A binder at this site had to satisfy a mixed surface, where exposed hydrophobic side chains lay among acidic and polar groups on strands and loops. The problem was to cover the greasy parts without leaving the polar ones short of partners. The target was a proteinase inhibitor propeptide from Sphaerosporella brunnea. All structures and outcomes here were predicted computationally, and none was tested by experiment.

Target sequence: MKFPTLALALLAAAPSALATEKLYIVTFSNETPNSEVVAARDHLARNGCKITHEYTLIKGFAATCPEATMADYQVSAQSNKYKPTVEEDQVVTIWNGGSS

Starting minibinder: SNNLFEEKGVDKEEFMRDQKEAARRVFEANGLPQLTEPFERLMEQYPDLDDEESIRRLIDDFAEKTGLKSPAVKFELLDAMLQVIEYYKNQ

Folding the sequences together gives this model.
Amino acid sequence: MKFPTLALALLAAAPSALATEKLYIVTFSNETPNSEVVAARDHLARNGCKITHEYTLIKGFAATCPEATMADYQVSAQSNKYKPTVEEDQVVTIWNGGSS
Amino acid sequence: SNNLFEEKGVDKEEFMRDQKEAARRVFEANGLPQLTEPFERLMEQYPDLDDEESIRRLIDDFAEKTGLKSPAVKFELLDAMLQVIEYYKNQ
């Protein structure tokens, strides 16, 4: 019989949604254990973020994440004892005098 | 009393040079080398820069004057300049 090989699997054409990635700054209060900061960093890295900078004295890091990943993290983190502060980075604007 | 320069004997010229170098490195790493000289000029209005509050005021003042609104750059500046303070505290 000559049509048994056709039915493989196919799933995959999951549509590629364009994921908007943004740079986020995630910080914690100074009493936060370093292990909690590391756990947050590792969680975000496992979920599609790229860690771009890790602070030494400030408890926190910078990461490029899909917007959905960061939104999910912020929701789940609201129940944490040590809550993060998350800020979205902004493009540096050079003031040009304002005249056109 | 707890001033780095009197109590610890820290050379103020050396300390301020290290603070300027820390800021310069942050601006260069972020593709903003043109901000180094204006930042160093503003630093001259801040005589000690030996505590976190003074560093935060300097950075916020600079951001307001120049339109530097990037939290990423501002936190990198703060962290780098605090590391200079911590180095001298542990001498």
């Amino acid at each position: 019989m000559k049509f048994p090989t056709l039915a493989l699997a196919l799933l995959a054409a999951a549509p590629s949604a364009l994921a908007t990635e943004k740079l986020y700054i995630v910080t914690f209060s100074n009493e936060t254990p370093n292990s909690e900061v590391v756990a947050a960093r590792d969680h975000l890295a496992r979920n599609g973020c790229k860690i771009t900078h890790e602070y030494t004295l400030i408890k926190g890091f910078a990461a490029t994440c899909p917007e959905a990943t960061m939104a999910d993290y912020q929701v789940s983190a609201q129940s944490n004892k040590y809550k993060p502060t998350v800020e979205e980075d902004q493009v540096v604007t050079i003031w040009n005098g304002g005249s056109s | 009393s707890n001033n780095l320069f009197e109590e610890k004997g820290v050379d103020k010229e050396e300390f301020m040079r290290d603070q300027k170098e820390a800021a310069r490195r942050v601006f260069e790493a972020n593709g903003l080398p043109q901000l180094t000289e204006p930042f160093e000029r503003l630093m001259e209005q801040y005589p000690d820069l030996d505590d976190e509050e003074s560093i935060r005021r300097l950075i916020d003042d600079f951001a307001e004057k120049t339109g530097l609104k990037s939290p990423a750059v501002k936190f990198e500046l703060l962290d780098a300049m605090l590391q200079v303070i911590e180095y001298y505290k542990n001498q």

The binder presented mainly its fifth helix and the preceding loop. Each mutant was made from, and compared with, the best design up to that point, called the template.

## Mutant 1: S70Y/A72L

Binder S70 hydrogen-bonded to target D89, while A72 lay against target I25 and D89 and bonded to D89 through its backbone. The pair was predicted to destabilize the complex. No reliable pose emerged, perhaps because larger side chains crowded the aspartate.

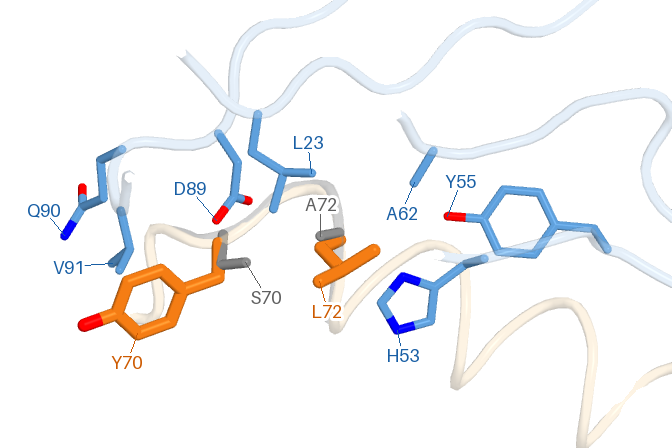
S70Y/A72L near target L23, Y55 and D89, with old side chains gray, new ones orange and target residues blue. In every panel, a dashed line is a polar contact in that particular model; some don't hold up in repeat predictions, and the text doesn't count them.

## Mutant 2: G67N/E76P

Binder G67 grazed target T93 and W95, and E76 rested on target H53. Under these replacements, predicted binding was far worse. The binder could not be placed confidently. Proline lacks a backbone NH and may have distorted the helix, though G67N could have contributed.

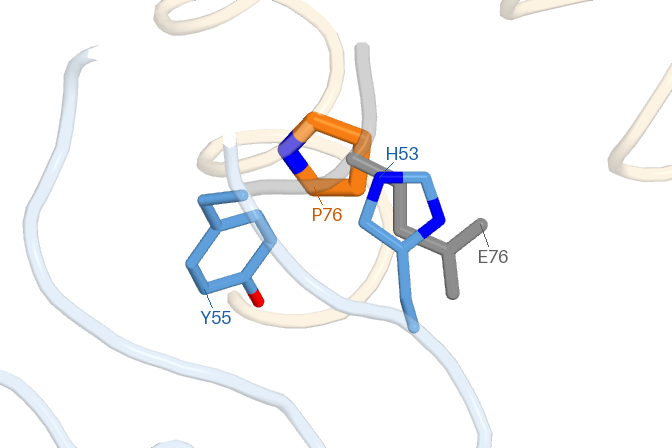
E76P near target H53 and Y55.

## Mutant 3: D79F/Q83Y

Binder D79 touched target Y55, T56 and I58 and hydrogen-bonded to the backbone of T56, L57 and I58. Binder Q83 bonded to T56 and lay against T56 and L57. This change seemed to hurt predicted binding badly, leaving no dependable pose. Phenylalanine cannot replace a carboxylate's hydrogen bonds, and two rings may have overfilled the space.

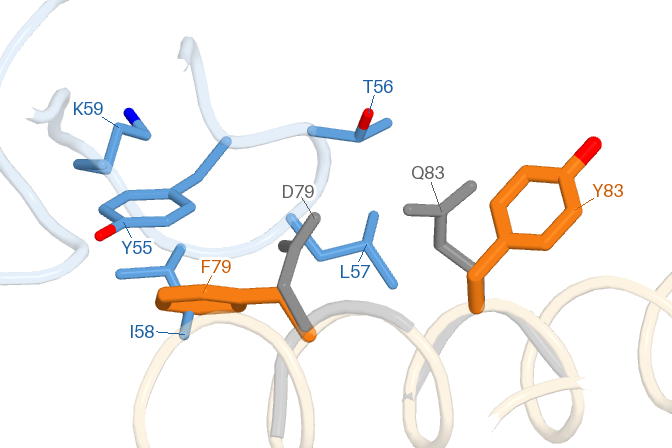
D79F/Q83Y overlaid on the template's pose, beside target Y55 through K59.

## Mutant 4: E76D/L82V

Binder E76 contacted target H53, and L82 contacted target L57. With both shortened, predicted binding went down sharply. The pose became uncertain. Lost reach was a possible cause, as was the weaker preference of aspartate and valine for helices.

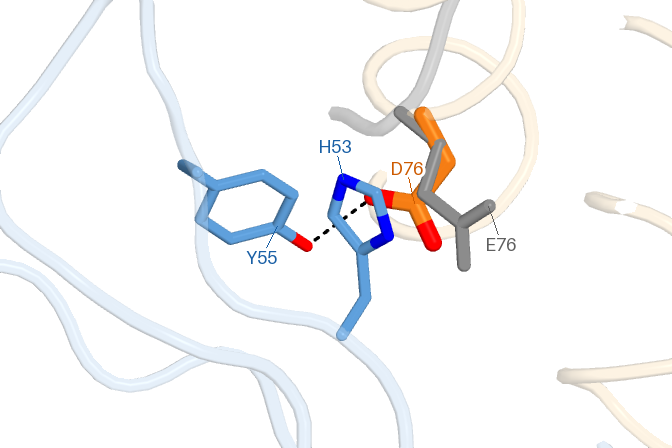
E76D near target H53 and Y55.

## Mutant 5: L78Q/D79K

Binder L78 leaned on target I58, next to the backbone bonds made by D79. Following these replacements, computed binding was greatly reduced. No trustworthy pose remained. Lysine cannot accept hydrogen bonds from backbone NH groups, and glutamine probably suited I58 poorly.

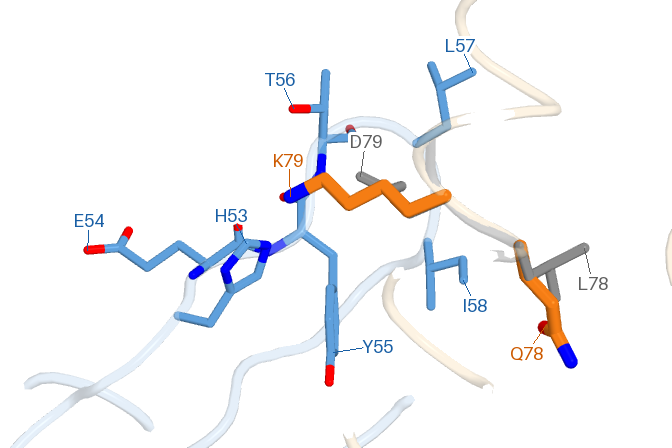
L78Q/D79K overlaid on the template's pose, beside target H53 through I58.

## Mutant 6: E76D/Q83N

Binder E76 met target H53, and Q83 met target T56 and L57. Removing a methylene from each was predicted to destabilize the complex. D76 only brushed H53 and Y55. N83 kept the T56 hydrogen bond and L57 contact, but both it and binder D79 stopped packing against T56, suggesting a looser fit. Since a pose survived, E76D alone probably did not explain mutant 4.

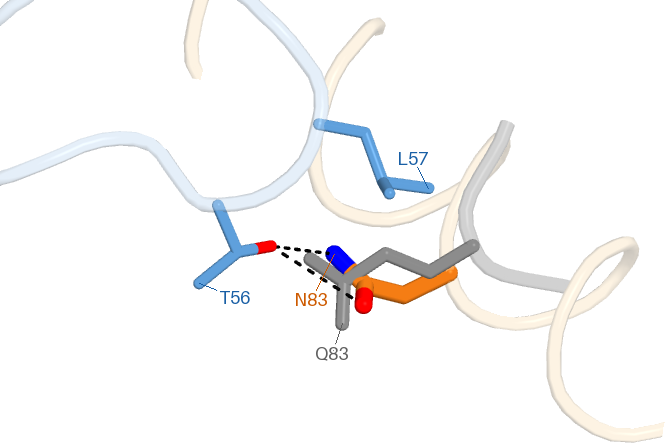
Q83N beside target T56 and L57.

## Mutant 7: P38E/A72G

Binder P38, in the third helix, had no lasting target contact, while A72 touched target I25 and D89. Under this pair, predicted binding was better, and the mutant became the template. G72 gave up the packing but retained the backbone bond to D89, and E38 made no steady contact. Losing the methyl may have let the helix settle closer, although an indirect effect of P38E was also possible.

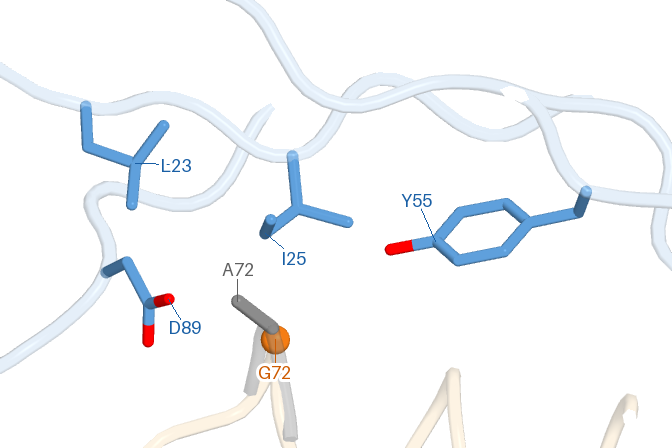
A72G among target L23, I25, Y55 and D89.

## Mutant 8: P71V/E86D

Binder P71 sat against target D89 at the start of the fifth helix, and E86 against target L57. The change seemed to help predicted binding and was carried forward. V71 reached target I25 and formed a backbone bond to D89, while D86 still touched L57. Replacing proline frees a backbone NH, which plausibly gave the aspartate another donor, though the two replacements were not separated.

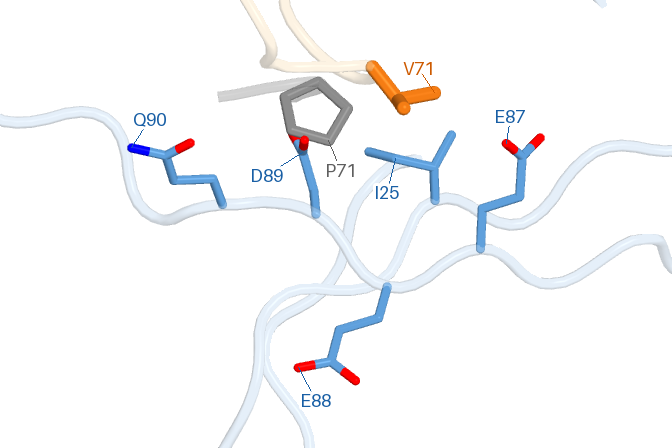
P71V near target I25, E87 and D89.

## Mutant 9: N30L/D79Y

Binder N30, in the second helix, had no steady target contact, whereas D79 bonded to the target's T56–I58 backbone. With these replacements, predicted binding fell steeply. No convincing pose was found. D79Y was the likelier cause, as a bulky phenol would struggle to reproduce the compact carboxylate's bonds.

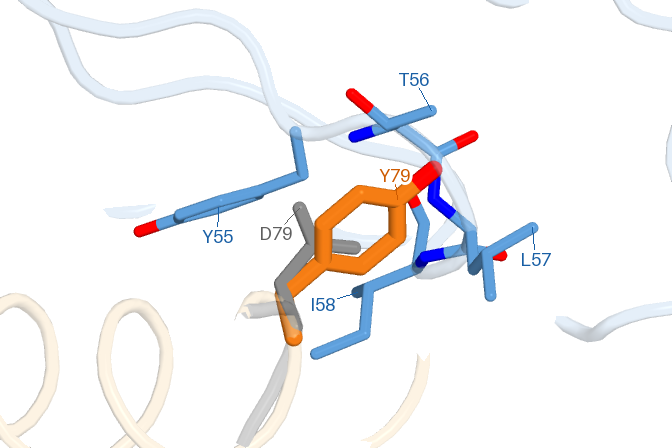
D79Y overlaid on the template's pose, beside target Y55 through I58.

## Mutant 10: L32I/V71M

Binder L32 now only skimmed target V92, and V71 touched target I25 and bonded to D89. Following the change, modelled binding was much reduced. I32 packed against V92, and M71 kept the backbone bond but lost I25. Flexible methionine may have fitted that spot less well than compact, branched valine.

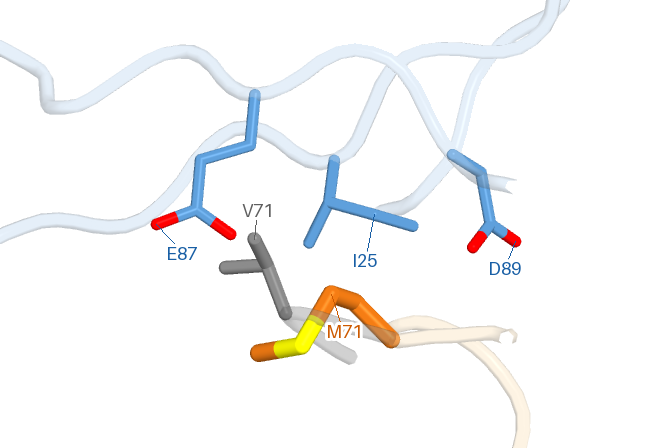
V71M near target I25, E87 and D89.

## Mutant 11: E76A/D79G

Binder E76 lay on target H53, and D79 engaged the target's Y55–I58 loop. Trimming both was predicted to destabilize the complex severely. The model offered no firm pose. Glycine adds no bulk, so this result pointed to missing interactions, or a floppier helix, rather than crowding.

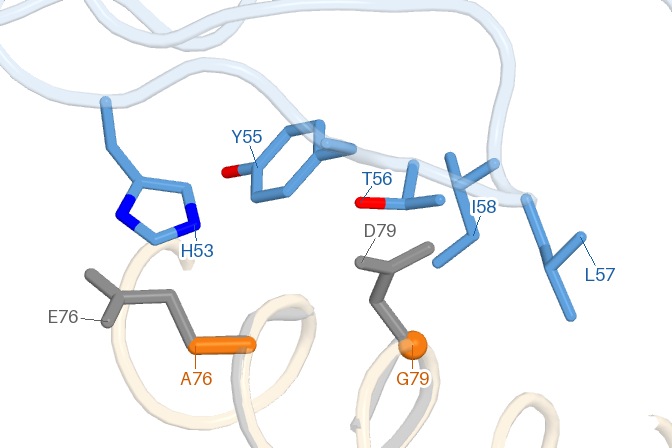
E76A/D79G overlaid on the template's pose, beside target H53 and Y55 through I58.

## Mutant 12: V71A/G72H

Binder V71 touched target I25, and both V71 and G72 made backbone bonds to target D89. Under these replacements, predicted binding was far worse. Both bonds survived, and H72 added another to D89 and touched target L23. However, A71 traded I25 for target E87 and D89, and binder F75 lost target I58. Histidine's bulk may have shifted the helix, costing more than the new contacts repaid.

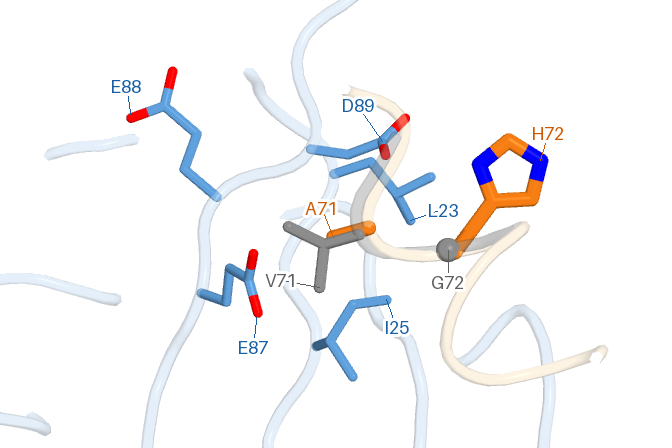
V71A/G72H near target L23, I25, E87 and D89, with the old binder overlaid on the new pose.

## Mutant 13: E76Y/Q83T

Binder E76 contacted target H53, while Q83 touched target T56 and L57 and bonded to T56. The pair seemed to hurt predicted binding greatly. Y76 stayed on H53 and gained a hydrogen bond to it, but T83 hardly reached T56 or L57. Weaker coverage of that loop may have outweighed the gain, though tyrosine could also have fitted poorly.

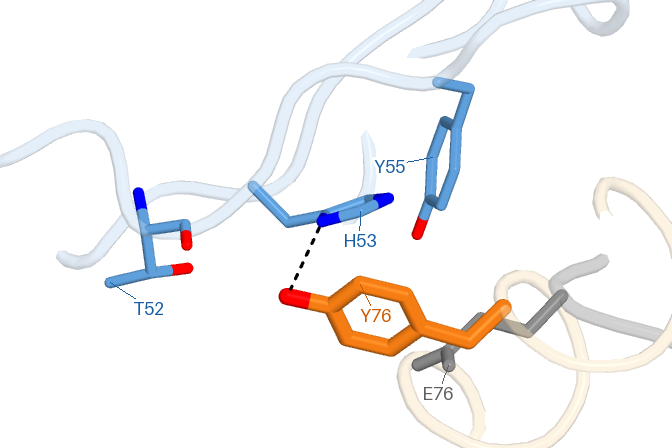
E76Y beside target T52, H53 and Y55.

## Mutant 14: F75I/L82Y

Binder F75 spanned target I25, T27, Y55 and I58, and L82 now only brushed target L57 and I58. With these replacements, computed binding dropped sharply. No credible pose was left. Tyrosine may have crowded the loop, or isoleucine may have fitted badly in place of the ring.

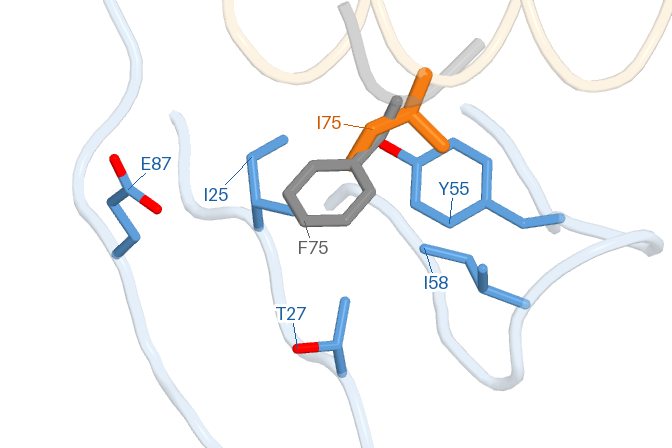
F75I among target I25, T27, Y55 and I58.

## Mutant 15: F75V/Q83V

Binder F75 covered target I25, T27, Y55 and I58, and Q83 met target T56 and L57. Following this pair, predicted binding was enhanced, giving a new template. V75 touched only Y55, and V83 packed against T56 and L57 without a hydrogen bond. Neither the ring nor that bond was therefore essential. Valine may have suited L57 better than the similarly sized but polar threonine, yet the contacts alone did not explain the gain.

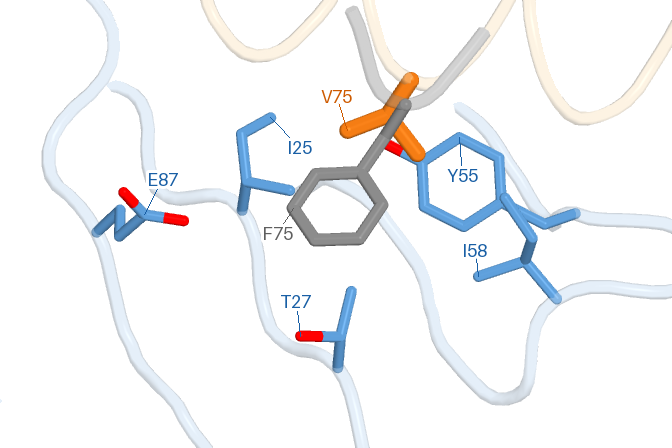
F75V among target I25, T27, Y55 and I58.

## Mutant 16: T36F/K69R

Binder T36, in the third helix, had no persistent target contact, and K69 grazed target Q90 and T93. The replacements were predicted to destabilize the complex markedly. The binder adopted a different pose, with R69 brushing target V92 and F36 making no steady contact. Phenylalanine might have disturbed the binder's own packing, but the cause was unclear.

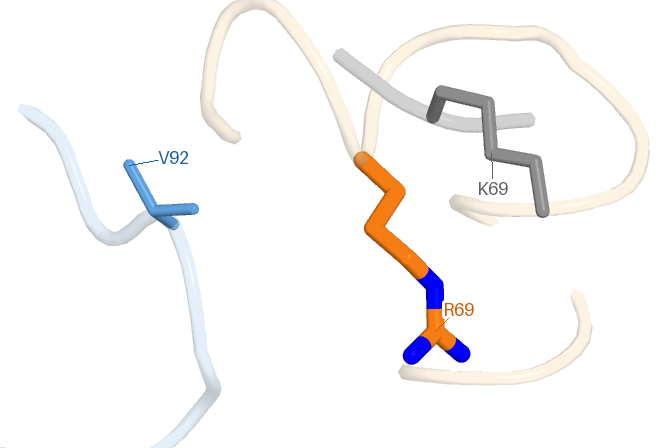
K69R near target V92, with the old binder overlaid on the new pose.

## Mutant 17: A29K/K69R

Binder A29, in the second helix, made no steady target contact, and K69 lightly touched target Q90 and T93. Under this pair, predicted binding was worse. K29 hydrogen-bonded to target H53 and R69 skimmed Q90, but binder L32 lost its packing on target V92. The new polar bond apparently did not make up for that hydrophobic contact. K69R, shared with mutant 16, also remained a suspect.

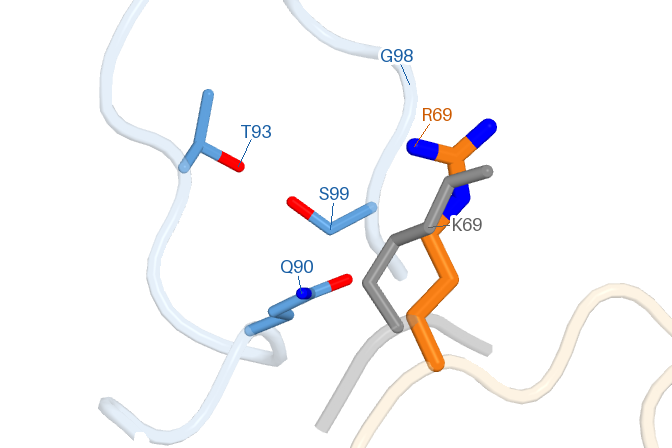
K69R near target Q90, T93, G98 and S99.

## Mutant 18: V75L/D79Q

Binder V75 rested on target Y55, and D79 bonded to the target's T56–I58 backbone. The change seemed to hurt predicted binding severely, and no reliable pose resulted. Glutamine can accept hydrogen bonds, but it is longer and neutral and probably could not stand in for aspartate. Leucine's part was not isolated.

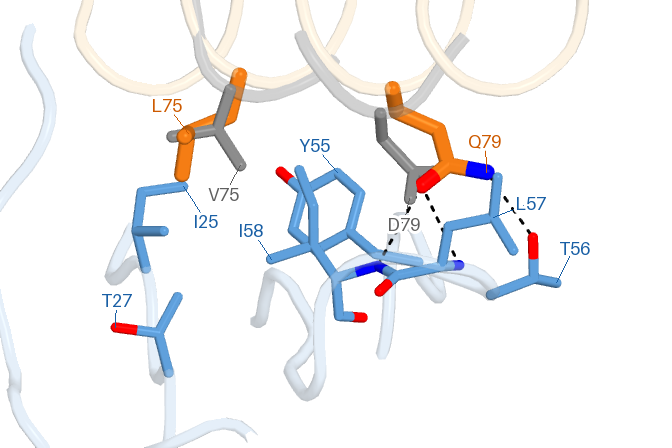
V75L/D79Q near target I25, T27 and Y55 through I58.

## What the target wanted

The best design was mutant 15, which carried P38E/P71V/A72G/F75V/Q83V/E86D. It was predicted to bind far better than the start, with a confidently modelled interface.

Final sequence: SNNLFEEKGVDKEEFMRDQKEAARRVFEANGLPQLTEEFERLMEQYPDLDDEESIRRLIDDFAEKTGLKSVGVKVELLDAMLVVIDYYKNQ

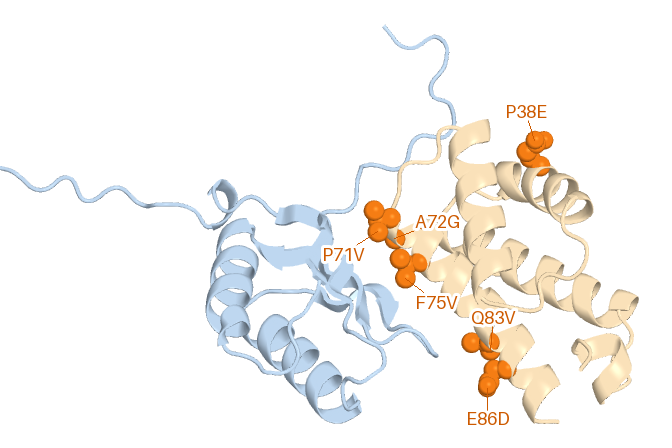
The final complex, with the target pale blue, the binder pale orange and side chains that differ from the start as orange spheres.

The predictions favored two polar anchors. One was binder D79 against the backbone of target T56, L57 and I58: every mutant that replaced it lost a dependable pose, although each carried a second replacement. The other was target D89, held by binder S70 and the backbones of V71 and G72. There the preferred combination was valine at 71, touching target I25 and E87, and glycine at 72.

Around these anchors, the predictions favored modest aliphatic side chains: binder V75 on target Y55, L78 and L82 on I58, V83 on T56 and L57, and L32 on V92. Binder E76 supplied the reach to pack against and hydrogen-bond to target H53, and D86 sufficed beside L57.

Because all replacements came in pairs, these preferences were inferences. The predictions argued against replacing D79, adding bulk at binder positions 70 to 72, putting proline within the contact helix, or placing rings at 82 and 83. An extra hydrogen bond was no sign of better predicted binding when packing was lost elsewhere.